# Fitting a helical minibinder to a DM2 domain

How do you cover an oily patch of protein when charged side chains crowd its edges? That is the problem posed by this site on a bacterial DM2 domain-containing protein, where aromatic and aliphatic residues lie among arginines, lysines and glycines.

The target sequence: MANSALNQKLTPSRKLADVLGSSDPVSRAEAVKGLWDYVKKQDLQNPENRREILADDKLRPLFGKDKISMFEVGGIINSNLEGSKKSSGKKAA

The starting binder, 67 residues long: SRRRRLRRRLRRLAARLRAAGVRASTEEATATLVFLFFEEEWDGPPPPTYTAEEIYEEARDVVEELA

Structure prediction before any mutation:
């Protein structure tokens, strides 16, 4: 009960929503699973290094580059769910 | 038990994050760990026996243990 915030639905950025196929709010778990489902469905793992994800036309804007390491996924997800950028991006002095 | 087995596998994956020198917030590390779990456990036949929420919750606990 105290951890129900982990199941909180958050609004994906336009870039992430395009990958997920829906702009509906999602939990962090759902966002991660949705990204993995897309990568697997489009077969975007580098066959020579399965820890690398290659960007197609939808992932390129989301990644900001042509490929990422899987270790970068957490930062991308966090930066593309509501509340991380819009409301707290004003860290004024 | 199923939960103990899940946590053991997540701890193994979390050690790989630390070995790779990943520096991230708890939330970022948790999401990365869950993604790695999907890659390792979903690279085969039918959907996993765990829900995405179960995996995320256990991954968060593992990351907090290592903080």
């Amino acid at each position: 009960m105290a951890n129900s915030a982990l199941n909180q639905k958050l609004t994906p950025s336009r870039k992430l929503a395009d990958v997920l196929g829906s702009s509906d709010p999602v939990s962090r778990a759902e966002a991660v699973k949705g990204l993995w489902d897309y990568v697997k469905k489009q077969d975007l793992q580098n066959p020579e290094n399965r820890r690398e994800i290659l960007a197609d036309d939808k992932l390129r804007p989301l990644f900001g580059k042509d490929k990422i390491s899987m270790f970068e996924v957490g930062g991308i997800i966090n930066s593309n769910l509501e509340g991380s950028k819009k409301s707290s991006g004003k860290k004024a002095a | 038990s199923r939960r103990r087995r899940l946590r053991r596998r997540l701890r193994r994956l979390a050690a790989r994050l630390r070995a790779a020198g990943v520096r991230a917030s708890t939330e970022e590390a948790t999401a990365t760990l869950v993604f790695l779990f999907f890659e390792e456990e979903w690279d085969g036949p039918p959907p996993p026996t765990y829900t995405a929420e179960e995996i995320y919750e256990e991954a968060r606990d593992v990351v907090e243990e290592l903080a």

Nothing here is measured in an experiment: structures and binding effects alike are computational predictions. Each mutant is made from the running best and compared with it, and its swaps carry forward only if it takes over that role.

## 1. R16->W/V22->L/T32->W/Y56->E

Problem: Would R16->W/V22->L/T32->W/Y56->E be preferred over the starting design?

Solution: No, predicted binding is far worse, and the mutant has no reliable placement. The swaps span all three helices and a loop. Binder V22 and T32 originally touch target F71, while binder Y56 lies against target R28 and A29. Tryptophan may be too large for position 32, but no single swap can be blamed.

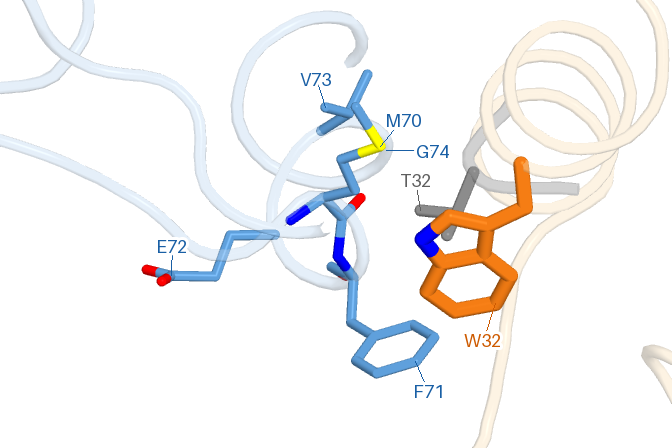
T32->W overlaid on the earlier pose near target F71 and G74, with the old side chain gray, the new one orange and target residues blue. Only one of the repeated predictions is pictured each time, with dashes for its possible hydrogen bonds; the discussion ignores those that don't recur across predictions.

## 2. A20->Q

Problem: True or false: A20->Q weakens predicted binding.

Solution: False; it barely shifts. Alanine and glutamine at this helix 1 position both rest against target F71, so the extra length and amide seem to add little.

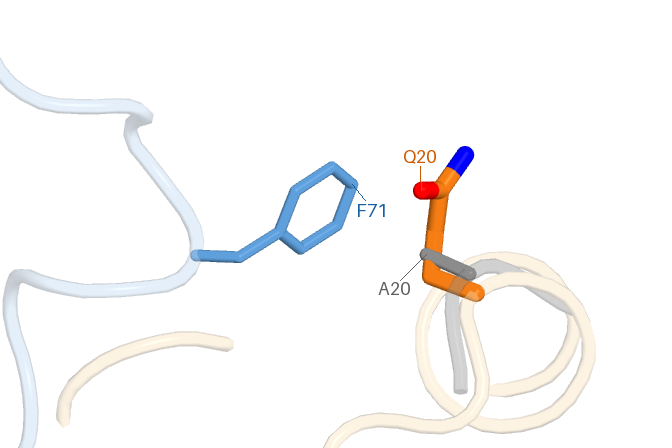
A20->Q beside target F71.

## 3. W42->A

Problem: Would W42->A tighten or loosen the modelled grip?

Solution: Tighten it, making this the running best. In helix 2, the tryptophan touches target K33 and W36, and its backbone hydrogen-bonds to target K40. Alanine touches target W36 and K40, while binder E28 loses contact with target N78. Perhaps the bulky ring fits awkwardly, but the contacts do not explain the gain.

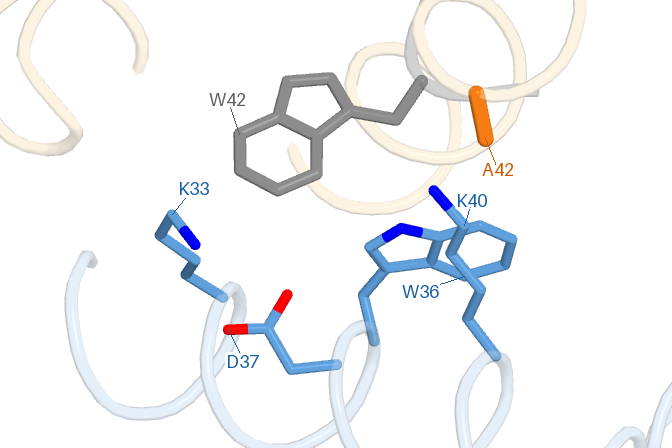
W42->A among target K33, W36, D37 and K40.

## 4. A20->Q alongside A42

Problem: With binder A42 in place, would skipping A20->Q mean missing a better binder?

Solution: No, it is expected to bind about the same. Glutamine again keeps the contact with target F71. Binder E28 regains its contact with target N78, without evident benefit.

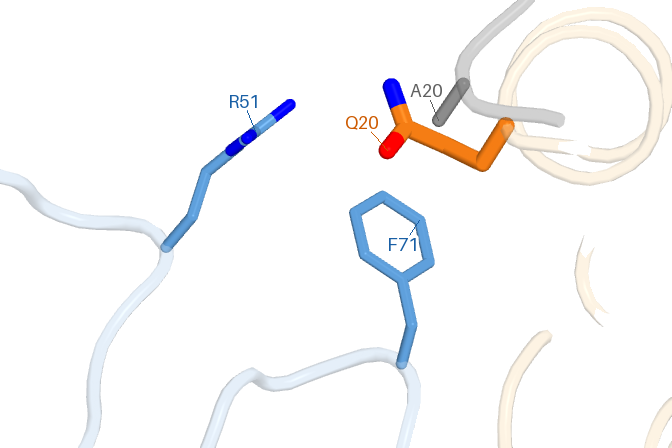
A20->Q with target R51 and F71.

## 5. A31->Q

Problem: Would A31->Q be preferred over the running best?

Solution: No, neither is predicted to bind better. In helix 2, alanine only grazes target V32 and G74. Glutamine reaches target V32 and I77 and hydrogen-bonds to the backbone of target N78. However, binder T32 loses a hydrogen bond to the backbone of target F71, so gains and losses may cancel.

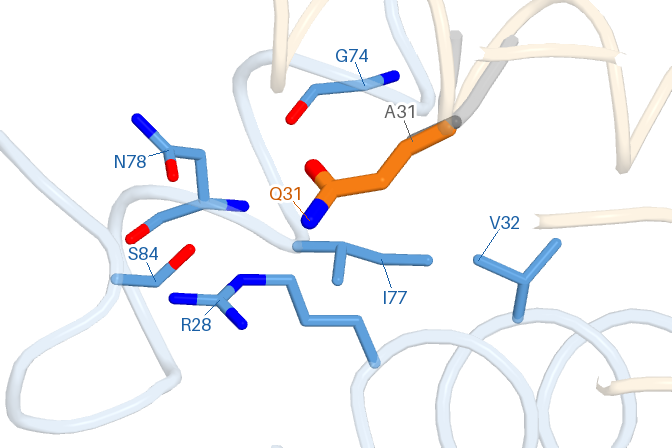
A31->Q near target V32, G74, I77 and N78.

## 6. A20->Q/A31->M/V34->T/D43->E

Problem: True or false: A20->Q/A31->M/V34->T/D43->E makes a weaker binder.

Solution: False; predicted binding strengthens, and all four swaps enter the running best. Methionine stretches across target R28, V32, G74, I77 and N78, a surface alanine hardly reaches. Binder Q20 still meets target F71, and binder T34 still meets target V32. Binder E43 lacks the aspartate's salt bridge to target R50 in this model.

Elsewhere, binder E28 gains a hydrogen bond to target N78, while binder T32 loses its bond to the backbone of target F71. A flexible, nonpolar methionine filling spare room is a plausible explanation, but that swap is not tested alone.

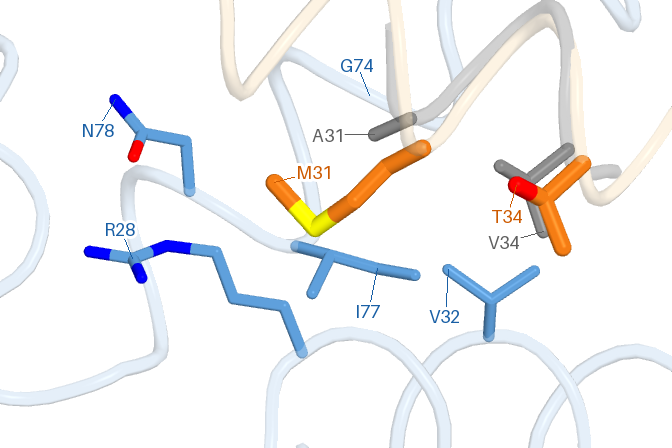
A31->M/V34->T with target R28, V32, G74, I77 and N78.

## 7. F35->K

Problem: Would F35->K tighten or loosen the grip?

Solution: Loosen it sharply, by prediction, leaving no convincing bound arrangement. From the middle of helix 2, phenylalanine nestles among target V32, L35, W36, I53, M70 and V73. Lysine probably pays twice in this hydrophobic pocket, giving up the ring's packing and burying a charge.

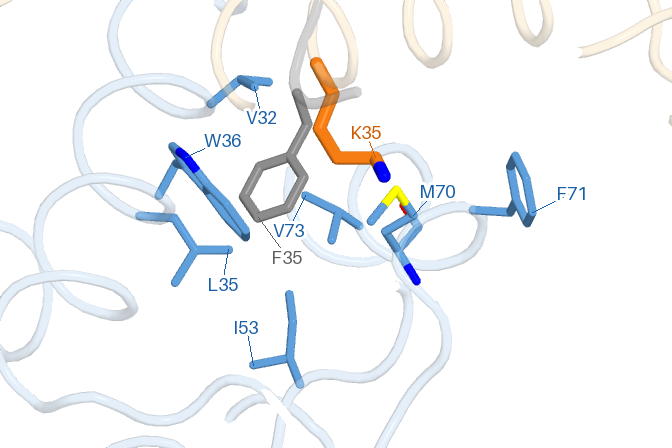
F35->K among target V32, L35, W36, I53, M70 and V73.

## 8. R16->W/L17->Y/S25->T/T34->W

Problem: Would dropping R16->W/L17->Y/S25->T/T34->W mean missing a better binder?

Solution: No, computed binding falls steeply and the docking becomes uncertain. In the running best, binder L17 touches target F71 and binder T34 touches target V32. Large rings could crowd either spot, though four simultaneous swaps leave the cause open.

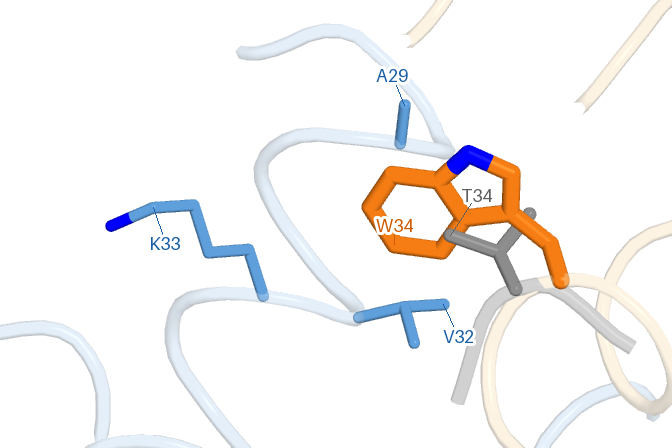
T34->W near target A29, V32 and K33.

## 9. A42->S

Problem: Would A42->S engage the target better than the running best?

Solution: No, the predictions are about level. Serine touches target W36 just as alanine does, suggesting that a small side chain serves here with or without a hydroxyl.

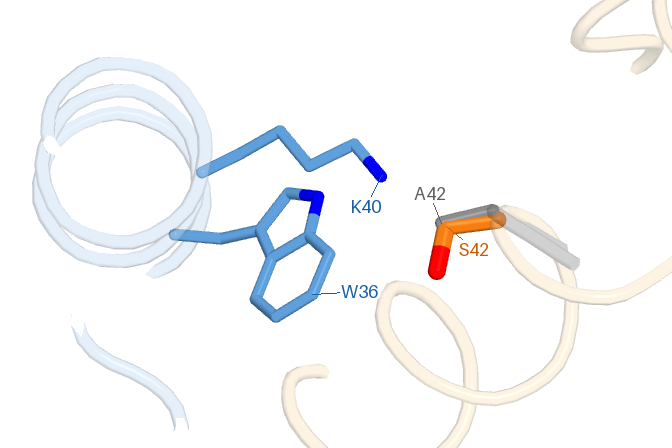
A42->S beside target W36 and K40.

## 10. T32->A

Problem: True or false: T32->A weakens binding.

Solution: True, it is predicted to weaken. This helix 2 threonine leans on target F71 and hydrogen-bonds to the backbone of target G74. Alanine keeps the first contact but loses the bond, which likely explains the decline. Glycine has no side chain to shield its backbone, making it an accessible partner for a hydroxyl.

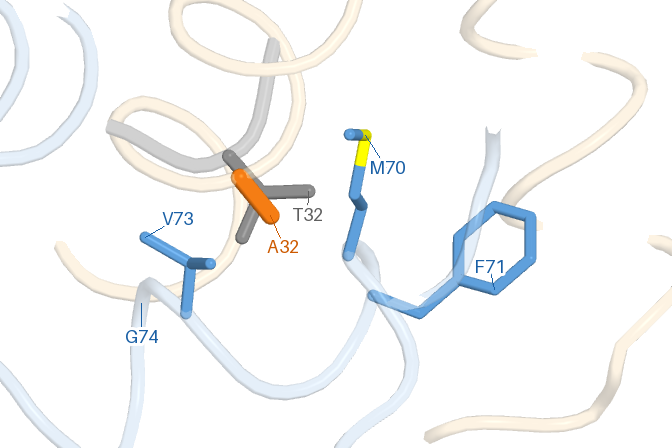
T32->A with target M70, F71, V73 and G74.

## 11. E39->I

Problem: Would E39->I tighten or loosen the modelled grip?

Solution: Neither, likely. Isoleucine preserves this helix 2 position's packing against target W36 and M70 but gives up a hydrogen bond to target Q45. Either that bond is worth little or the greasier side chain compensates.

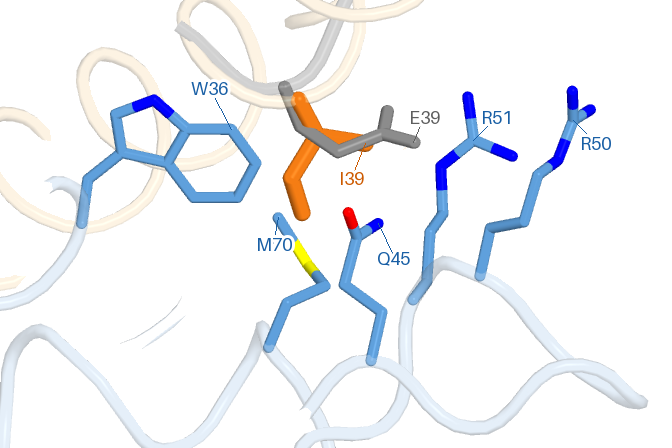
E39->I near target W36, Q45, R50 and M70.

## 12. Q20->E

Problem: Would leaving out Q20->E cost us a better binder?

Solution: No, expected binding is much the same. Glutamate touches target F71 as glutamine does, so this contact appears to tolerate a negative charge.

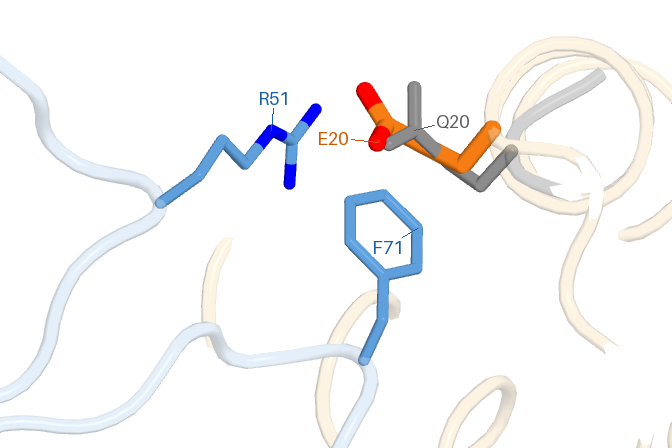
Q20->E with target R51 and F71.

## 13. E27->V

Problem: Would E27->V be preferred over the running best?

Solution: Yes, it is predicted to bind better and is carried forward. Both residues, early in helix 2, lie against target R28. The glutamate's original salt bridge to that arginine is already absent by this stage. Valine may better suit the arginine's hydrocarbon stem, although the unchanged contact does not settle this.

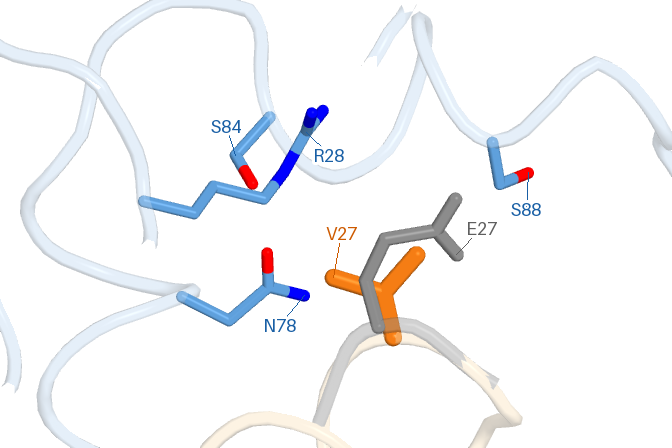
E27->V near target R28, N78, S84 and S88.

## 14. E28->Q

Problem: True or false: E28->Q makes a weaker binder.

Solution: True, far weaker in the prediction, with no dependable pose. This helix 2 glutamate lies over target G74, G75 and N78 and hydrogen-bonds to that asparagine. Glutamine has nearly the same shape, so the charge or hydrogen-bonding pattern probably matters. The contacts alone do not explain so large a drop.

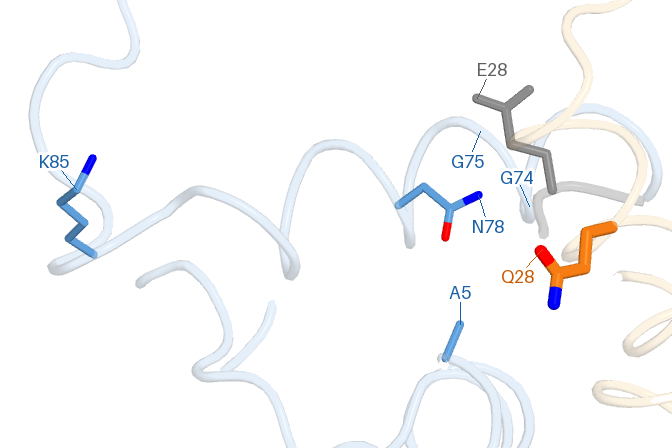
E28->Q near target G74, G75, N78 and K85.

## 15. F38->L

Problem: Would F38->L tighten or loosen the grip?

Solution: Loosen it greatly in the model, which can no longer place the binder with confidence. The helix 2 phenylalanine spans target V32, K33 and W36. Leucine is also hydrophobic, so the ring's reach and flat face seem to be what count.

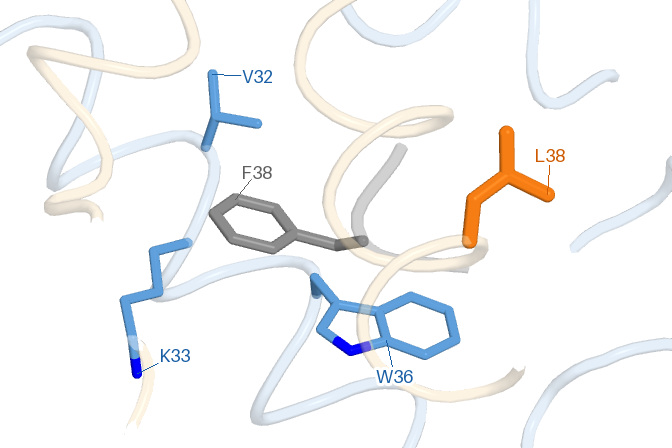
F38->L overlaid on the earlier pose beside target V32, K33 and W36.

## 16. R16->A

Problem: Would passing over R16->A mean missing a better binder?

Solution: No, computed binding hardly moves. The helix 1 arginine sits near target R51, another positive charge, whereas alanine just brushes target F71. Any repulsion is apparently mild, perhaps screened by water.

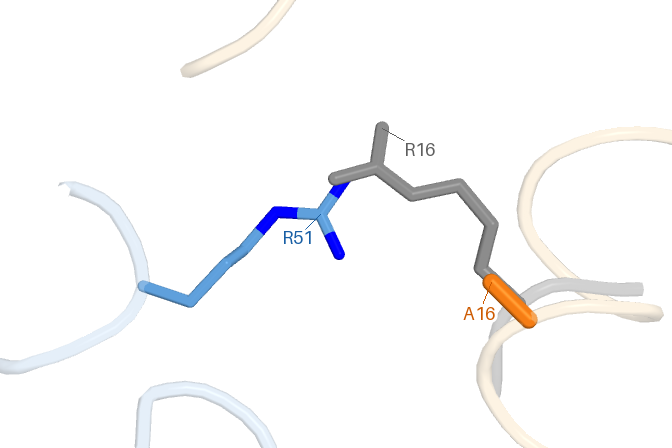
R16->A near target R51.

## 17. E28->Q/L36->M/E39->Q/E43->D

Problem: Would E28->Q/L36->M/E39->Q/E43->D be favored over the running best?

Solution: No, predicted binding is far poorer, with no trustworthy complex. In the running best, binder L36 touches target M70 and F71, binder E39 hydrogen-bonds to target Q45, and binder E43 now forms a salt bridge with target R50. E28->Q is very damaging alone and could account for the result, so we learn little about its helix 2 companions.

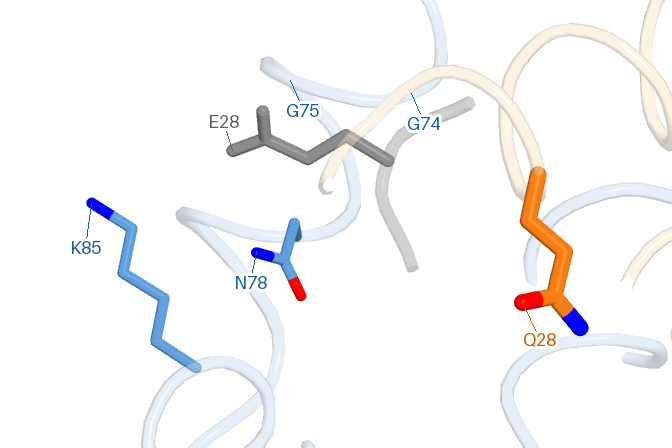
E28->Q overlaid on the earlier pose near target G74, G75, N78 and K85.

## 18. T32->R/F35->V/Y56->R/E57->S

Problem: True or false: T32->R/F35->V/Y56->R/E57->S weakens binding.

Solution: True, the predicted loss is large, and no clear binding mode emerges. Valine probably underfills the pocket occupied by binder F35, and T32->R removes a useful hydroxyl. In helix 3, both replaced residues touch target L6, and Y56->R could put a positive charge beside target R28. These effects cannot be separated.

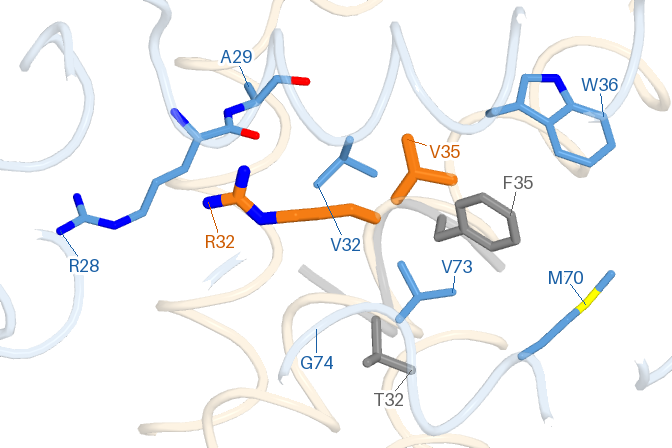
F35->V/T32->R overlaid on the earlier pose near target V32, W36, M70, V73 and G74.

## What this target wants

Mutant 13 is the best overall. It carries A20->Q/E27->V/A31->M/V34->T/W42->A/D43->E, has a confidently modelled interface and is predicted to bind far better than the start.

Its sequence: SRRRRLRRRLRRLAARLRAQGVRASTVEATMTLTFLFFEEEAEGPPPPTYTAEEIYEEARDVVEELA

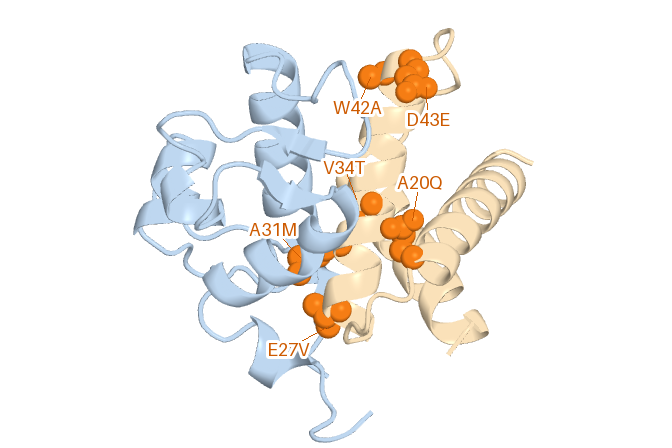
The final complex, with the target pale blue, the binder pale orange and side chains that differ from the start as orange spheres.

The predictions favor an interface carried by binder helix 2. They call for phenylalanine at binder positions 35 and 38, against the hydrophobic surface around target V32 and W36. Beside that core, they favor binder T32 bonding to the backbone of target G74 and binder E28 bonding to target N78.

On the binder's flanks, they prefer valine to glutamate at 27 and a small residue to tryptophan at 42. Methionine at 31 looks useful, though its evidence comes from a combined mutant. Binder positions 16, 20 and 39 tolerate the single swaps tried.

The predictions argue against burying a charge at binder position 35, replacing the ring at 38 with leucine, removing the hydroxyl at 32 or turning the carboxylate at 28 into an amide. Bulky residues at 32 and 34 are also suspect, although they appear only alongside other swaps.